The target was a HicA family toxin from a type II toxin-antitoxin system. Its binding site combined one face of a helix with adjacent strands and loops.

Target sequence: MSTSEFIEEVKKLGYKVRWSHKNVSKRKTKIQLFPSGKKQPIAWVFTNEMNSMRSLGVDNDLFELLVTYSLTPINQRGVT

Starting minibinder, 76 residues: SRRMTAREMIEVARRLKDAKAALVEESGVDPDAVLESDSYDYAAFLRLLQENPDISPEEALAREIRAFRRLLRRLQ

Computed backbone of the complex, before any changes:
């Protein structure tokens, strides 16, 4: 699953997406997911790390997308 | 023994998600406090499954659930 496909699928579920950087020296990119109308994220993933995901109380549809993306090899995620 | 597939890892991780949600509900701990404690970080668990494809899913789940129960008690 590419980064573009992941973002498209989570938006189809009604979530808002925000990009942020956590580690300036490595330019790590975090994708944060927000329920519609909420200011607090319920999940996030790193685009350039394997297995790097956090979630709280997400439904199974979103959770499967998070895990699927997190298990995707970095070189198969496409250009971020 | 064979390597766990990506589909199988998703199913095991979903079982962990459901168990953690039930435990948080049972404990009465504020979910936001749990999220900030890295207890909802799945990185170490997913890495465990990928690096040890022969591991019993039941054993991996039981270990993670025990660790999570200890965390919830500290947050209470």
């Amino acid at each position: 699953m590419s980064t573009s496909e992941f973002i498209e699928e989570v938006k189809k579920l009604g979530y808002k997406v925000r990009w942020s950087h956590k580690n300036v020296s490595k330019r790590k990119t975090k994708i944060q997911l927000f329920p519609s109308g909420k200011k607090q994220p319920i999940a996030w993933v790193f685009t350039n790390e394997m297995n790097s995901m956090r979630s709280l109380g997400v439904d199974n549809d979103l959770f499967e997308l998070l895990v699927t993306y997190s298990l995707t090899p970095i070189n198969q995620r496409g250009v971020t | 023994s064979r390597r766990m597939t990506a589909r199988e890892m998703i199913e095991v991780a979903r079982r962990l998600k459901d168990a953690k949600a039930a435990l948080v509900e049972e404990s009465g701990v504020d979910p936001d406090a749990v999220l900030e404690s890295d207890s909802y970080d799945y990185a170490a668990f997913l890495r465990l499954l990928q690096e040890n494809p022969d591991i019993s899913p039941e054993e991996a789940l039981a270990r993670e659930i025990r660790a999570f129960r200890r965390l919830l008690r500290r947050l209470q």

On the target, the helix presented hydrophobic Phe63, Val67 and Leu71 beside acidic Glu64, while the stretch from Asn51 to Val58 offered backbone groups for hydrogen bonding. Nothing was measured experimentally; all structures and effects on binding were model predictions. Each design was made from, and compared with, the best one so far, called the incumbent.

The first design combined D32E and L46V and was predicted to be damaging. Binder Leu46, in helix 3, had rested against target Asn51 and Met53, whereas Asp32, in helix 2, only grazed target Gln40. The variant could not be placed reliably, leaving the cause unresolved.

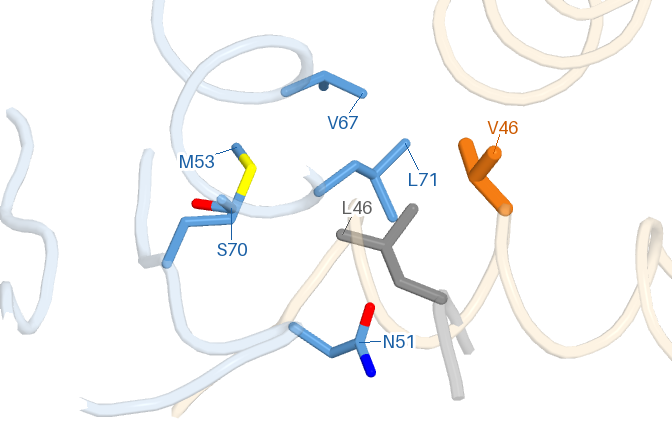
L46V near target Asn51 and Met53, with the old side chain gray, the new one orange and target residues blue. Dashes in these pictures mark polar contacts in a single prediction; the text counts only contacts that most of the models share.

P31I with L46Y was also predicted to be damaging. Binder Pro31, in helix 2, had contacted target Leu56. No dependable pose emerged, but replacing the rigid proline or fitting a larger ring beside target Met53 could have disturbed the interface.

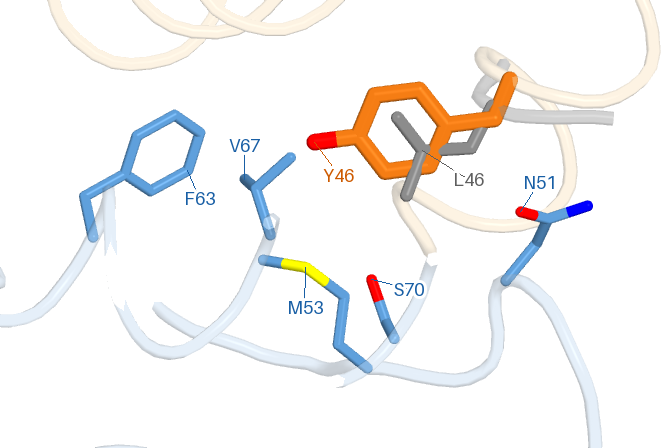
L46Y beside target Asn51, Met53 and Phe63.

For K17T, Y40L and D41E together, the prediction was damaging and the binding mode uncertain. Binder Lys17, in helix 1, had hydrogen-bonded to target Asn60 and the Val58 backbone while lying against Phe63. In the loop before helix 3, Tyr40 had contacted target Ser55 and Leu56, and Asp41 had formed a salt bridge with target Arg54. Threonine probably lacked the lysine's reach, although its effect was not isolated.

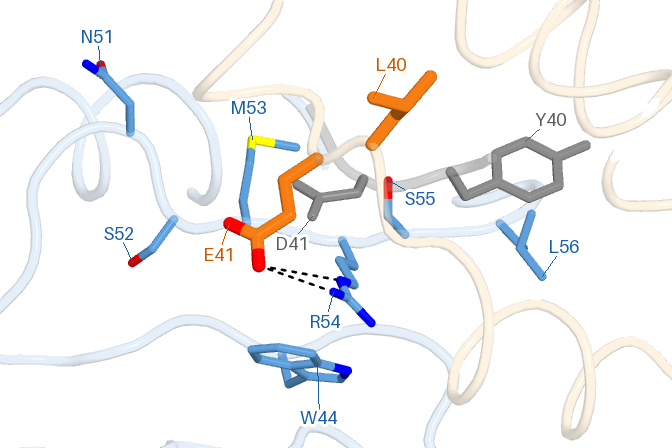
D41E and Y40L near target Arg54, Ser55 and Leu56.

Pairing K17F with D41Y was predicted to be damaging. Phenylalanine could not donate the lysine's hydrogen bonds, and tyrosine lacked the charge that had complemented target Arg54. Either loss might have mattered, but the modelled complex was too uncertain to show new contacts.

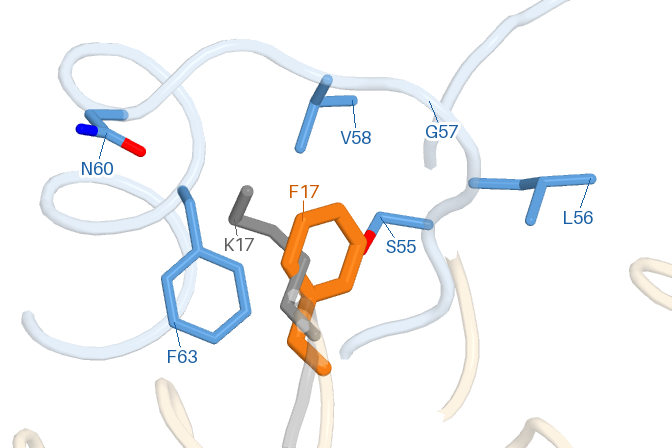
K17F near target Val58, Asn60 and Phe63.

A21L and A43N were together predicted to be advantageous, and both entered the incumbent. In helix 1, Leu21 reached target Gly57, where alanine had made no stable contact, plausibly covering backbone that glycine leaves accessible. In helix 3, Asn43 exchanged the alanine's backbone hydrogen bond with target Asn51 for a bond to the Met53 backbone, and contacted Asn51 and Ser52. Binder Tyr40 also gained hydrogen bonds to target Arg54 and Ser55.

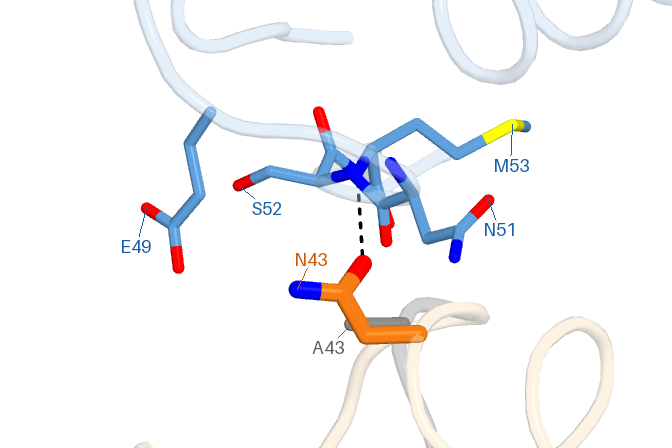
A43N beside target Asn51, Ser52 and Met53.

The next design, K17A with L35G, was predicted to be damaging. Ala17 still touched target Phe63 but lost the bonds to Val58 and Asn60, which binder Arg14 took over. In helix 2, Leu35 had nestled against target Ile42, Trp44 and Ser55, whereas glycine only skimmed Arg54. The recently gained contacts of binder Leu21 and Tyr40 also disappeared, suggesting a wider loosening that the arginine could not offset.

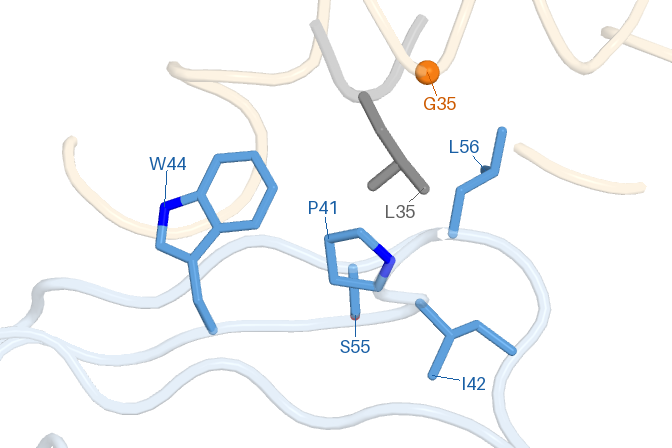
L35G near target Ile42, Trp44 and Ser55.

Combining K17I, D41F and N43F was predicted to be severely damaging, with no trustworthy pose. Hydrophobic side chains replaced polar ones that had bonded to target Val58, Asn60 and Met53 or lain against Arg54. They may have left those polar groups without suitable partners.

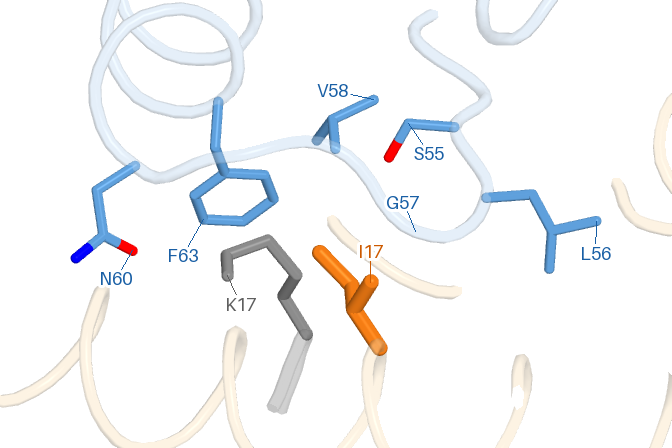
K17I near target Val58, Asn60 and Phe63.

K20L plus L35E had a damaging predicted effect. Position 20, in helix 1, made no persistent target contact with either residue. Glu35 contacted target Leu56 in place of Ile42, Trp44 and Ser55, and binder Tyr40 lost its hydrogen bonds. A carboxylate probably suited this largely hydrophobic patch poorly, because burying it would strip away water without supplying a countercharge.

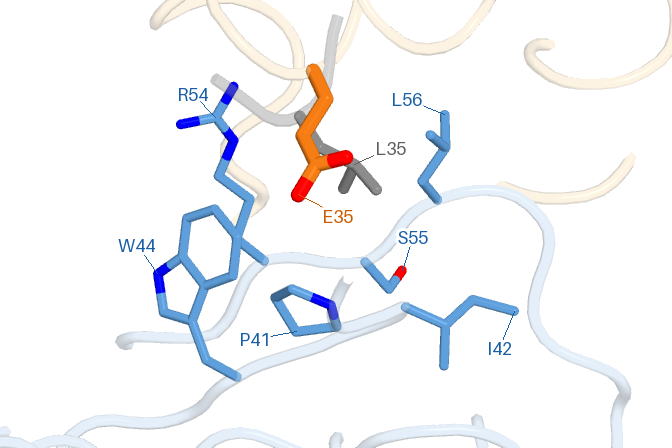
L35E among target Ile42, Trp44 and Leu56.

A design carrying A13V, E36Q and Q50E was predicted to be damaging. Val13, in helix 1, kept the alanine's contact with target Phe63 and added Val67. Position 36, in helix 2, merely shifted its faint contact from target Gln40 to Trp44 and Arg54. In helix 3, Glu50 lost the glutamine's hydrogen bond to target Asn51, which may have outweighed the added packing.

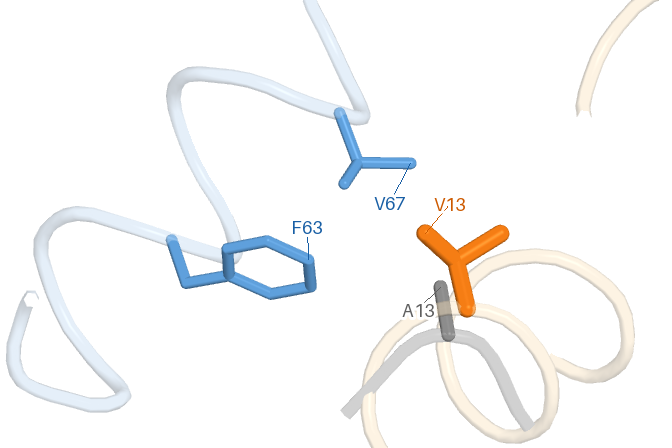
A13V facing target Phe63 and Val67.

V24I and D41E were jointly predicted to be damaging. Val24, in helix 1, had sat against target Leu56, which isoleucine only brushed, and Glu41 lost the aspartate's contact with target Arg54. Binder Lys17 also lost its bond to target Val58, as did binder Tyr40 with target Arg54. Even conservative lengthening, at one or both positions, appeared to upset the fit.

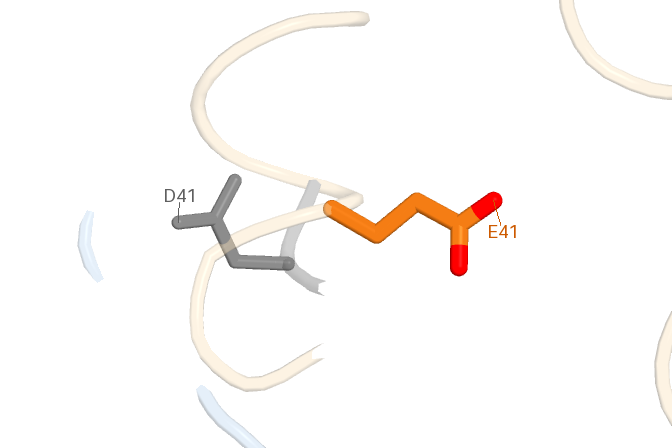
D41E, with the old binder laid onto the new pose and no target residue near enough to draw.

With A13V, K17F and D41Q, the predicted effect was strongly damaging. The original residues had contacted target Phe63, Val58, Asn60 and Arg54, but their replacements could not be positioned with confidence. Loss of the Lys17 hydrogen bonds was again a plausible contributor.

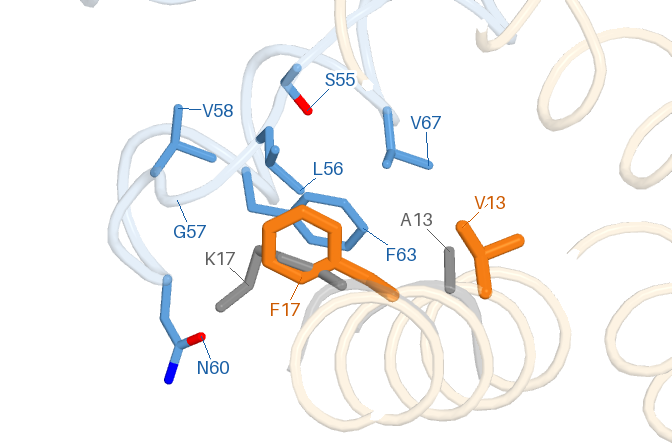
K17F and A13V near target Asn60, Phe63 and Val67.

A6E with E64A was predicted to be advantageous, and this design became the incumbent. Glu6, in helix 1, lightly touched target Thr68 and Leu71, where alanine had made no lasting contact. The binder's own position 64, in helix 4, had no stable target contact before or after. These contacts did not explain the gain.

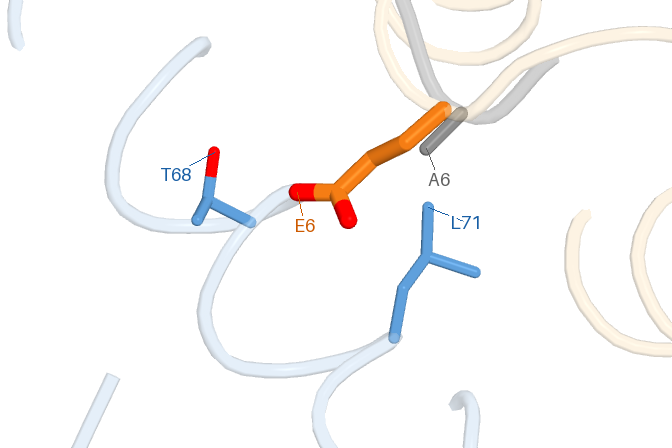
A6E near target Thr68 and Leu71.

Introducing Y40K, N43L and Q50L was predicted to be damaging. Lys40 disengaged from the target, giving up the tyrosine's hydrogen bonds to Arg54 and Ser55. Leu43 preserved contact with target Asn51, while Leu50 only grazed target Leu71, against which glutamine had rested. Binder Tyr42 also lost its backbone bond with target Met53, suggesting poorer alignment along the strand.

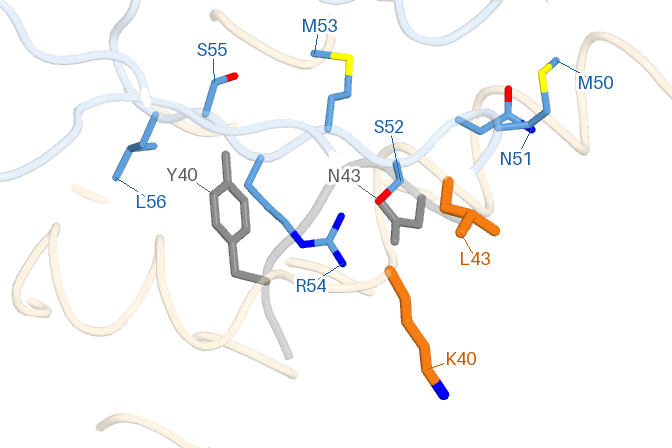
N43L and Y40K along target Asn51, Met53, Arg54 and Ser55.

S37H together with Y40F was predicted to be highly damaging. In the binder loop, His37 lost the serine's backbone hydrogen bond to target Arg54, and Phe40 retained only a glancing contact with that arginine. The salt bridge from binder Arg7 to target Glu64 also vanished. Phenylalanine lacks the hydroxyl that presumably bonded to the target Ser55 backbone, but the histidine may have contributed as well.

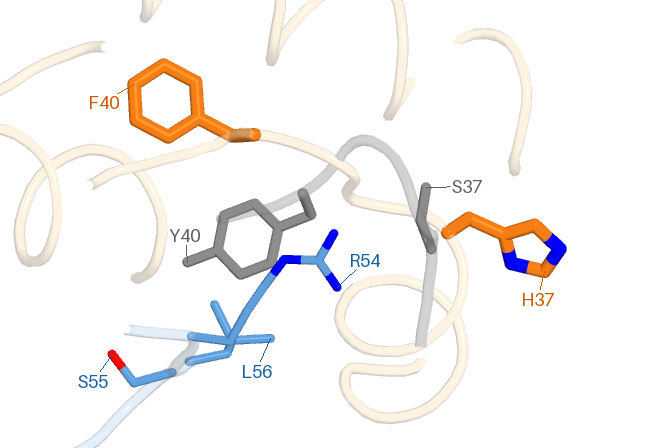
Y40F and S37H beside target Arg54, Ser55 and Leu56.

The combination of R3L, N43A and P57A was predicted to be advantageous and was carried forward. Restoring Ala43 recovered the backbone-to-backbone hydrogen bond with target Asn51, which the incumbent's asparagine had merely contacted. Position 3, in a loop, and position 57, in helix 4, made no consistent target contact in either form. The recovered bond offered a possible explanation, though indirect effects of the other mutations could not be excluded.

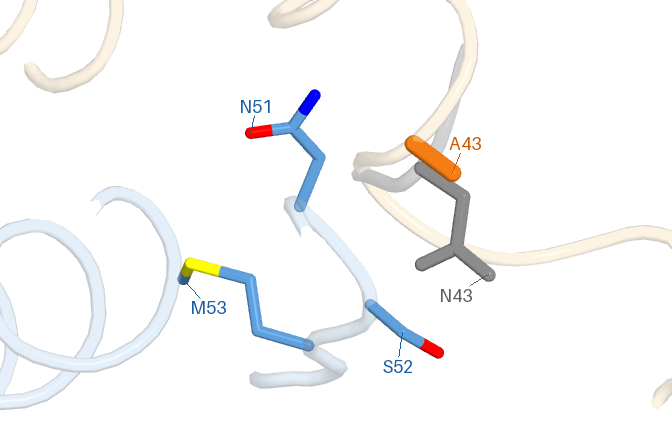
N43A beside target Asn51, Ser52 and Met53.

For E6D with L46I, the prediction was severely damaging. The shorter Asp6 lost the faint contacts with target Thr68 and Leu71, and Ile46 met target Val67 instead of Asn51, Met53 and Leu71. Binder Met9 and Ile10 lost their packing against the target helix, while binder Asp41 gained contacts with target Asn51 and Ser52. This pattern suggested that small changes in side-chain shape had shifted the whole binder.

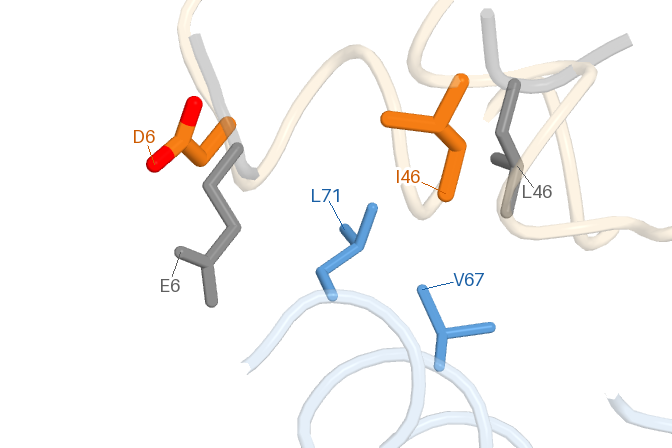
L46I and E6D near target Val67 and Leu71, with the old binder laid onto the new pose.

Y42E and L46V were predicted to be tolerated, with essentially no net change, so the incumbent stayed. Glu42, in helix 3, kept the tyrosine's contacts with target Met53 and Phe63 but lost the backbone bond to Met53. Val46 retained only target Leu71. A new salt bridge from binder Arg14 to target Glu64, and contacts from binder Asp41 to target Ser52 and Met53, may have compensated.

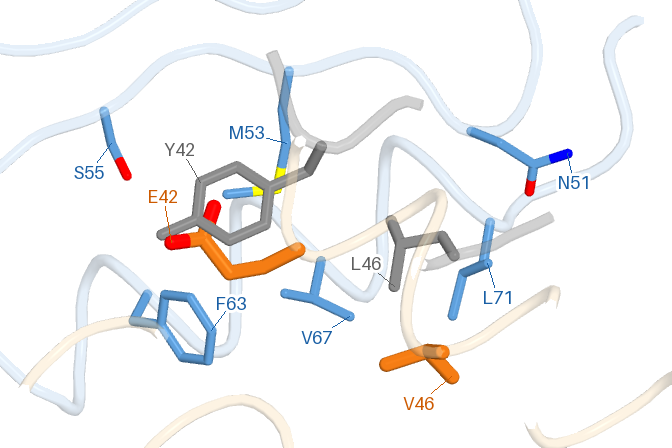
Y42E and L46V near target Met53, Phe63 and Leu71.

R7E, L35D and Q50E together were predicted to be strongly damaging, and no reliable complex was obtained. Arg7, in helix 1, had paired with target Glu64, which a glutamate would be expected to repel. Leu35 had covered the target patch around Ile42, Trp44 and Leu56, and Gln50 had bonded to target Asn51 while contacting Leu71. Negative charge could have been unfavorable at any of these sites.

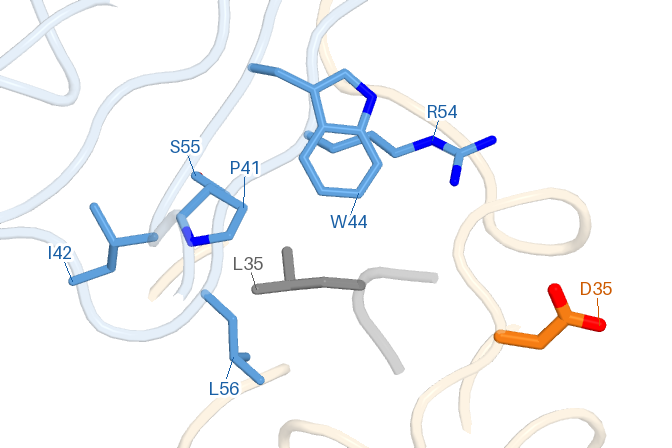
L35D near target Ile42, Trp44 and Leu56, with the variant laid onto the earlier design's pose.

The best design overall carried R3L, A6E, A21L, P57A and E64A, with position 43 back at its original alanine. Relative to the start, this set was predicted to be highly advantageous, and its interface was modelled with confidence.

Final sequence: SRLMTEREMIEVARRLKDAKLALVEESGVDPDAVLESDSYDYAAFLRLLQENPDISAEEALARAIRAFRRLLRRLQ

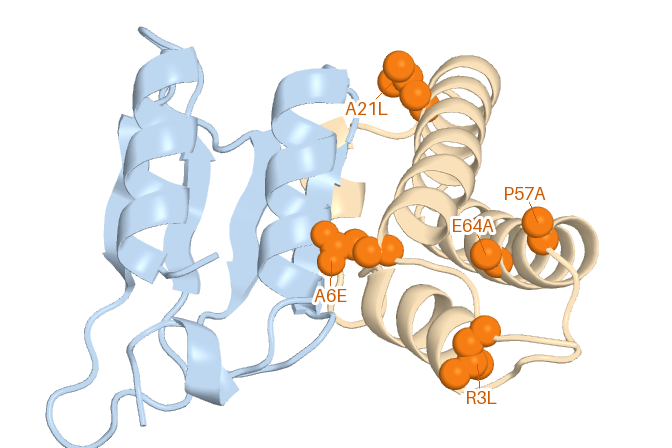
The final complex, with the target pale blue, the binder pale orange and side chains that differ from the start as orange spheres.

Overall, the predictions favored a binder that covered the target's hydrophobic surfaces while hydrogen-bonding along its strand and loops. In helix 1, this meant a positive Arg7 opposite target Glu64, nonpolar Met9, Ile10 and Ala13 against target Leu71, Val67 and Phe63, and a long donor, Lys17, reaching target Val58 and Asn60. Aliphatic Leu21, Val24, Val34 and Leu35 together covered target Gly57, Leu56, Ile42 and Trp44. The binder loop held target Arg54 through the backbones of Ser37, Asp38 and Tyr40, with the tyrosine's side chain bonding to target Ser55. In helix 3, Tyr42 and a small Ala43 paired with the backbone of target Met53 and Asn51, supported by the binder's hydrophobic Leu46 and the neutral amide of Gln50.

The predictions disfavored designs that replaced binder Lys17, Tyr40, Asp41 or Gln50, put glycine or an acid at position 35, or reversed the charge at position 7. Position 46 appeared to depend on context, since valine featured in both a damaging and a tolerated design. Because mutations always came in groups, each of these preferences remained an inference from combined predicted effects.